Client: What surface does this antibody Fv cover on its target, a bacterial multi-ubiquitin domain-containing protein?

The target is: MNQVDSQSAAAQQVPPAAKPDKHVVTVTVDGQAKEVARGNHLVSEFKASVGVPADYELDQVVDGEFKPLADDATLHIKGGEVFVSHVRRGGSS

The starting heavy chain (HC) and light chain (LC) are: VH: QVQLKQSGPGLVQPSQSLSITCTVSGFSLNRYGSHWVRQSPGKGLEWLGVIWSIGVPFYNTPFTSRLSINKDNSKSQVFFKMNSLQSNDTAIYYCARDRKREAGVLEYWGQGTLVTVSA VL: DILLTQSPVILSVSPGERVSFSCRASQSVGKYLHWYQQRTNGSPRLLIKYVSTLADGIPSRFSGSGSGTDFTLSINSVESEDIADYYCQQSYSLPLTFGAGTKLELK

Predicted starting complex, target first:
Amino acid sequence: MNQVDSQSAAAQQVPPAAKPDKHVVTVTVDGQAKEVARGNHLVSEFKASVGVPADYELDQVVDGEFKPLADDATLHIKGGEVFVSHVRRGGSS
Amino acid sequence: QVQLKQSGPGLVQPSQSLSITCTVSGFSLNRYGSHWVRQSPGKGLEWLGVIWSIGVPFYNTPFTSRLSINKDNSKSQVFFKMNSLQSNDTAIYYCARDRKREAGVLEYWGQGTLVTVSA
Amino acid sequence: DILLTQSPVILSVSPGERVSFSCRASQSVGKYLHWYQQRTNGSPRLLIKYVSTLADGIPSRFSGSGSGTDFTLSINSVESEDIADYYCQQSYSLPLTFGAGTKLELK
């Protein structure tokens, strides 16, 4: 078995032949640096790219406050943002 | 109506490159991820990668060195290129669109492109 | 990578019978398990998303259940048009992975 948990490693790579957004910037997700495209992301796509499980909540940390991000929301990335993820709490439909 | 139409079948010599164009209609590429999946008798359905709505690709690890996915939103086209093909790359290649706001739920599929790599 | 194991490889049933397809994940995928139908010479077609939600245009004879690692697709009264291969797929994490499929045959 040569499978490794490649999700985190693959999410940190931008292939050389890709023609993405002009800028790749660094953010922090769960204490780990991640290289991501600058610009507007769909949160669900962003989570997949940085290795956050689909059923986890992603929060942005702003001035010590946790701001939850809905999977269908748009997230604007400029570089330097800090995120944490965690299992969702029950109680919402 | 949503359609994904792929360029036609291909015969590829070993070590050569494969290029497939997926032309879409009925939606805008800037709102959906576009995935590539191949199907072969030996390995079944195998996810190759995606180009996300914002134009950033993400590749399955075994393919990172030889796969390139790009798109042109204004032409409604997604471009798949894979280098250094070998006989075990013989498969039907599909483009697929995820569901709106739901990454990885593959709602619409192209008709498939049969790619044969000669021995 | 999350491995999806489908069983059995082939189901042979008579029209009108109930049939069930099994999919087992190597780790929990929560509700992020989807089912596809592929007829001969056709592309995969989304049948069920998120374990149990029917995709648009799918007949109510199809249903899905399960959670975590063990999932089931059921057809409560098989019709001839249901002859196809059936695949499960997880979207819990990348890479997306598929089961090897179960072939449905009619007698």

Consultant: It covers a helix bearing Ser44, Glu45, Ala48 and Ser49, a strand at His41, and loops at Pro53 to Asp55 and Asp72. Numbering is sequential along each chain, and residues without HC or LC are the target's. However plausible, all structures and outcomes here are computed, not measured.

Client: Is HC I54Q + LC L94Q worth pursuing for binding?

Consultant: No, it is predicted to bind far worse. HC Ile54 originally rests against His41, and LC Leu94 against Ala48. Both turn polar, but the variant cannot be placed reliably, so its contacts are unknown.

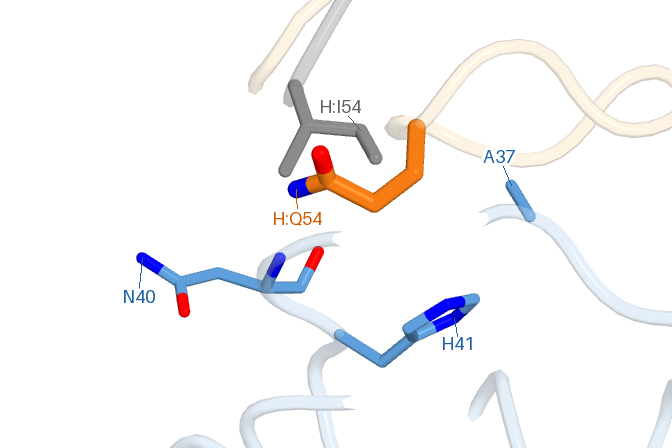
HC I54Q near Ala37, Asn40 and His41, with the old side chain gray, the new one orange and target residues blue. Throughout, dashed lines are the polar contacts of just the one model drawn; some don't hold up in repeat predictions, and the text doesn't count them.

Client: What would you anticipate from HC A103P?

Consultant: Essentially no change in predicted binding. Alanine touches Ser44, while proline also reaches Glu45 and Ala48. LC Tyr32 gains a hydrogen bond to Asp55, but it and LC Tyr92 lose theirs to the Ala54 backbone, perhaps cancelling the gains.

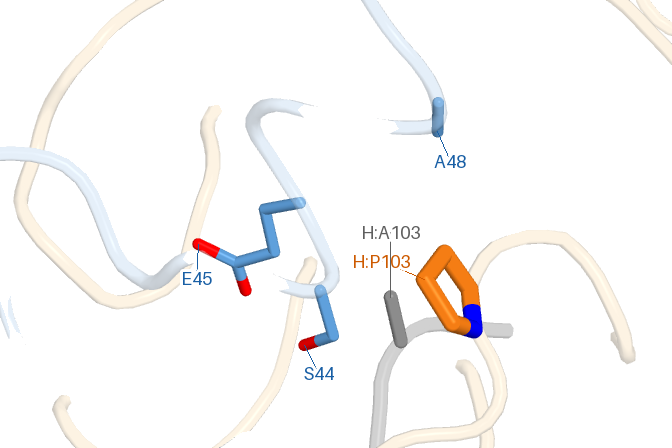
HC A103P with Ser44, Glu45 and Ala48.

Client: Predict the consequence of LC V51A + Y92M + L94Q for target engagement.

Consultant: Probably weaker engagement. LC Val51 has no steady contact to lose, but methionine cannot reproduce the hydrogen bond from the LC Tyr92 hydroxyl to Asp55, and the leucine against Ala48 goes too. The new pose is too uncertain to assign blame.

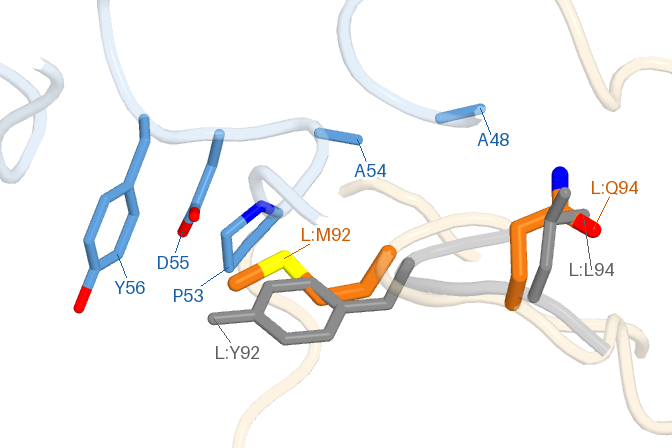
LC Y92M + L94Q with Ala48 and Pro53 to Tyr56.

Client: Which way does LC L94Q alone shift affinity?

Consultant: Downward; predicted affinity drops steeply, and no dependable pose emerges. Leucine's hydrocarbon suits the methyl group of Ala48, and in these surroundings a polar amide seems a poor substitute.

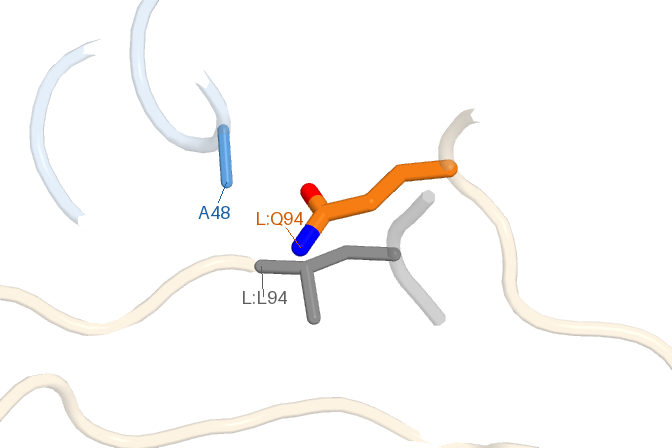
LC L94Q beside Ala48.

Client: How does HC F58Y + LC S93I + LC L94A change binding?

Consultant: It erodes modelled binding. HC Tyr58 keeps the Ser49 contact and LC Ile93 newly meets Gly51, but the short LC Ala94 hardly reaches Ala48. That may contribute, as may the hydrogen bond lost between LC Tyr32 and Ala54.

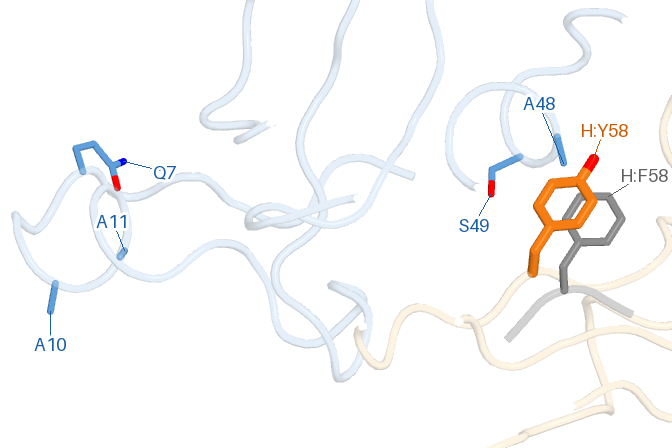
HC F58Y with Ala48, Ser49, Gln7, Ala10 and Ala11.

Client: Briefly: HC W52N + LC S93H + LC L94Y and binding?

Consultant: The prediction is severe impairment, with no trustworthy pose. HC Trp52 lies across Glu45 and Ala48 and hydrogen-bonds to Ser49, a span asparagine is unlikely to cover. The bulkier LC residues could also be responsible.

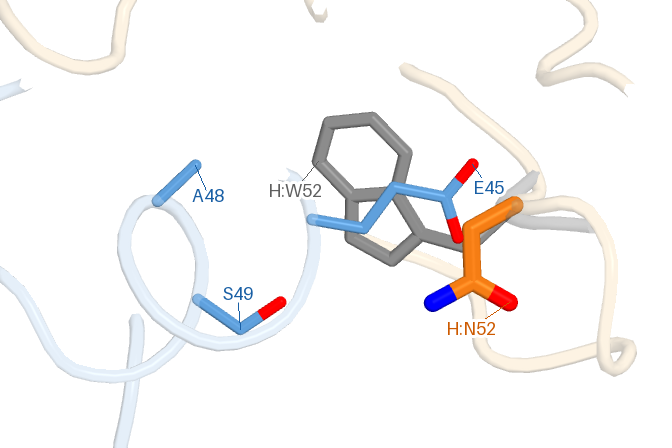
HC W52N laid onto the earlier pose, with Glu45, Ala48 and Ser49.

Client: Still working from the starting design, is HC I54Q + A103P worth pursuing?

Consultant: Yes, it is predicted to bind better and becomes the best design so far. HC Gln54 keeps the His41 contact and adds Asn40, a polar neighbour suited to its amide. HC Pro103 extends from Ser44 to Glu45, though LC Tyr92 loses its backbone bond to Ala54. Proline alone is neutral, so glutamine or the pairing probably supplies the gain.

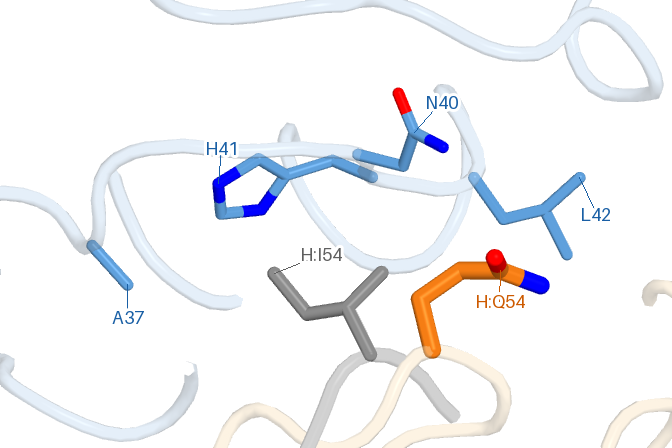
HC I54Q with Ala37, Asn40, His41 and Leu42.

Client: What would you anticipate from adding HC F58T + HC R99N + LC Y92M?

Consultant: A decline in predicted binding. HC Thr58 gives up the ring's contacts with Gln13 and Ser49, HC position 99 has no steady contact either way, and LC Met92 still meets Pro53. HC Trp52 also loses its hydrogen bond to Ser49, so a looser hold on the helix is one possible cause.

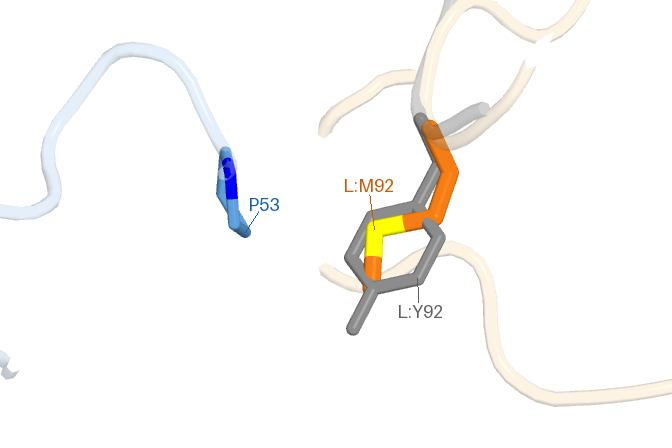
LC Y92M beside Pro53, with the old binder laid onto the new pose.

Client: Predict the consequence of LC L94Q in the best design so far.

Consultant: Probably much weaker engagement. Glutamine retains leucine's contact with Ala48 and adds a hydrogen bond to its backbone, so the contacts do not explain the drop.

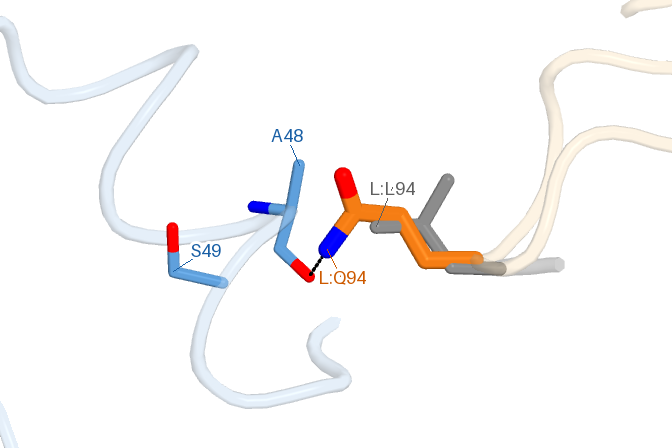
LC L94Q with Ala48 and Ser49.

Client: Which way does LC S91F + Y92M + L94Q shift affinity?

Consultant: Upward; affinity likely rises, and all three carry forward. LC Ser91 only grazes Ala54, whereas phenylalanine sits against Ala48. LC Met92 trades Pro53 for Asp55 and a backbone hydrogen bond with Ala54, while LC Gln94 bonds to the Ala48 backbone. The ring may take over leucine's nonpolar role, making glutamine tolerable.

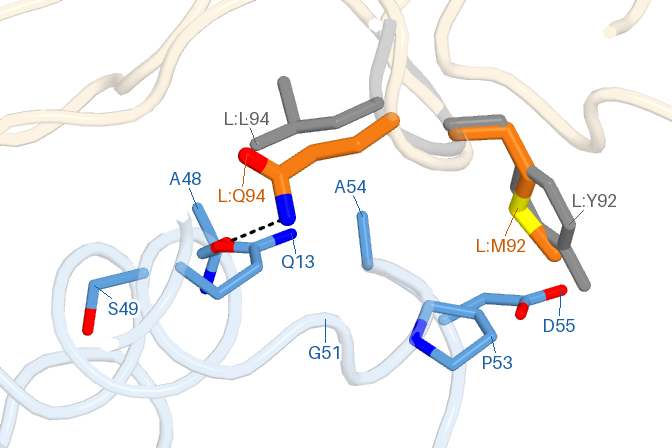
LC Y92M + L94Q with Ala48, Ser49 and Pro53 to Asp55, the old binder laid onto the new pose.

Client: How does LC F91W change binding?

Consultant: It sharply erodes predicted binding. Both rings touch Ala48, but the pose shifts, and HC Gln54 loses a hydrogen bond to the Asn40 backbone as other contacts rearrange. Tryptophan may be too bulky here.

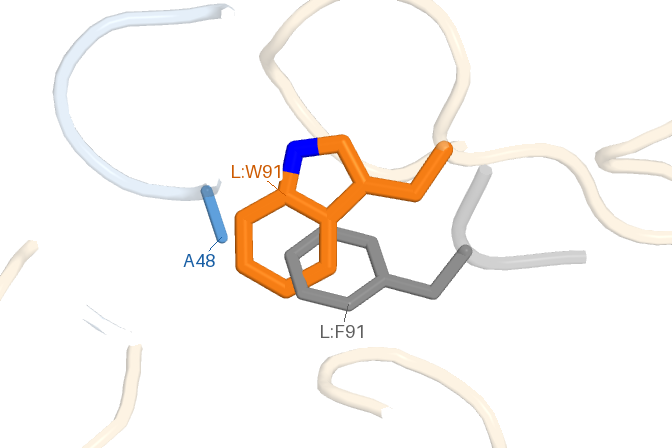
LC F91W beside Ala48.

Client: Briefly: HC F58T and binding?

Consultant: It improves predicted binding, giving a new best design so far. Phenylalanine here no longer has a steady contact, and threonine merely brushes Ser49. The smaller residue may let the binder settle, since HC Pro103 now reaches Ala48.

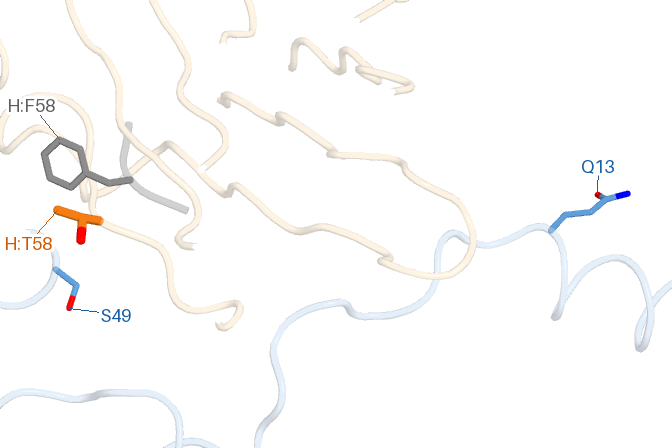
HC F58T with Gln13 and Ser49.

Client: Is HC K100R worth pursuing?

Consultant: Not for binding, which is predicted to stay about the same, so lysine remains. Arginine keeps the positive charge and the Leu42 contact, adding Glu45 and a backbone hydrogen bond to Ser44 without evident benefit.

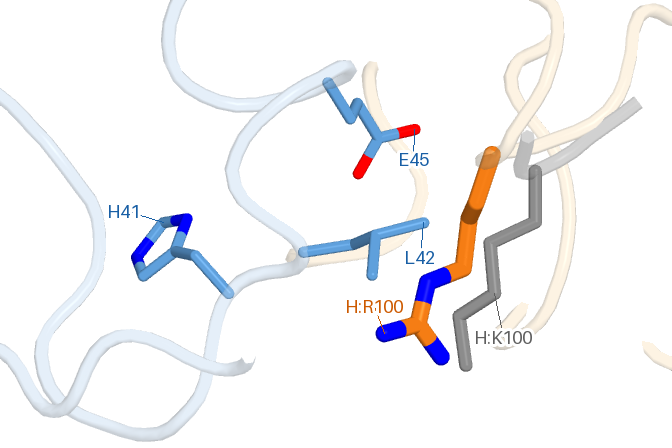
HC K100R with His41, Leu42 and Glu45, the old binder laid onto the new pose.

Client: What would you anticipate from HC S53G + R101S?

Consultant: A decline in computed binding. HC Ser53 hydrogen-bonds to Glu45 through both backbone and hydroxyl, and glycine keeps neither bond. HC Ser101 exchanges arginine's Leu42 contact for a backbone bond to Ser44. Either mutation could be responsible.

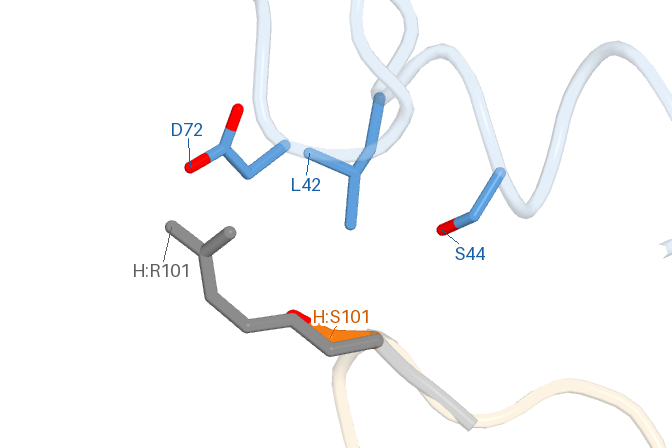
HC R101S with Leu42, Ser44 and Asp72.

Client: Predict the consequence of LC F91S for target engagement.

Consultant: Probably weaker engagement. Serine skims Ala54 instead of covering Ala48, and HC Pro103 also loses Ala48. This isolated reversal suggests the phenylalanine itself contributes.

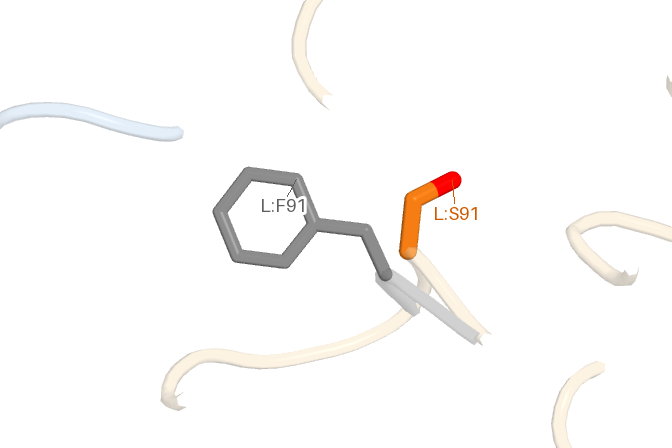
LC F91S, the old binder laid onto the new pose, with no target residue close enough to draw.

Client: Which way does HC S53A + HC G55Y + LC S93R shift affinity?

Consultant: Downward; affinity likely drops a long way. HC Ala53 keeps the backbone bond to Glu45 but has no hydroxyl to offer the carboxylate. HC Tyr55, like glycine, finds no steady partner, while LC Arg93 firms up a faint Pro53 contact and hydrogen-bonds to Tyr56. Losing the hydroxyl or glycine's flexibility may outweigh that.

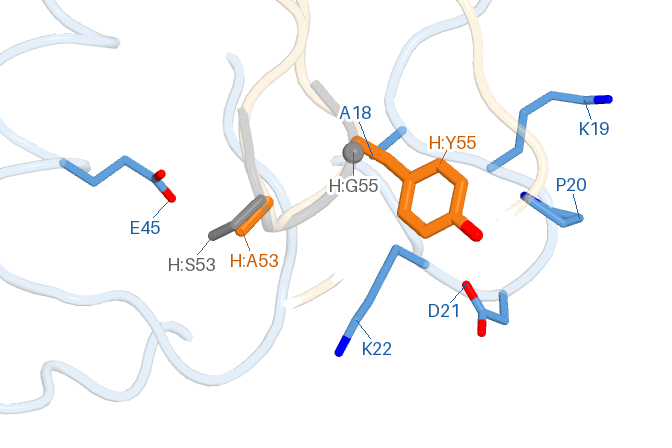
HC S53A + G55Y with Glu45 and Ala18 to Lys22, the old binder laid onto the new pose.

Client: Which design is best overall?

Consultant: The one carrying HC I54Q + F58T + A103P and LC S91F + Y92M + L94Q. It is predicted to bind far better than the start, with a confidently modelled interface.

Its sequence is: VH: QVQLKQSGPGLVQPSQSLSITCTVSGFSLNRYGSHWVRQSPGKGLEWLGVIWSQGVPTYNTPFTSRLSINKDNSKSQVFFKMNSLQSNDTAIYYCARDRKREPGVLEYWGQGTLVTVSA VL: DILLTQSPVILSVSPGERVSFSCRASQSVGKYLHWYQQRTNGSPRLLIKYVSTLADGIPSRFSGSGSGTDFTLSINSVESEDIADYYCQQFMSQPLTFGAGTKLELK

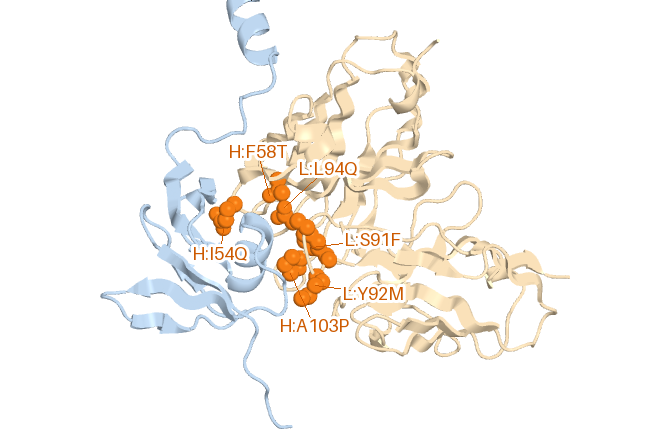
The final complex, target pale blue and binder pale orange, with side chains that differ from the start as orange spheres.

Client: So what does this target want from a binder?

Consultant: The predictions favor nonpolar cover around Ala48, from HC Trp52, HC Pro103 and LC Phe91, edged with hydrogen bonds: HC Ser53 to Glu45, HC Gln54 to the Asn40 backbone, and LC Met92 backbone to backbone with Ala54. In that setting they prefer threonine to phenylalanine at HC position 58.

They disfavor tryptophan or serine in place of LC Phe91, and accept LC Gln94 only alongside LC Phe91 and LC Met92. Replacing HC Trp52 or HC Ser53 also looks risky, although that evidence comes only from combined mutations.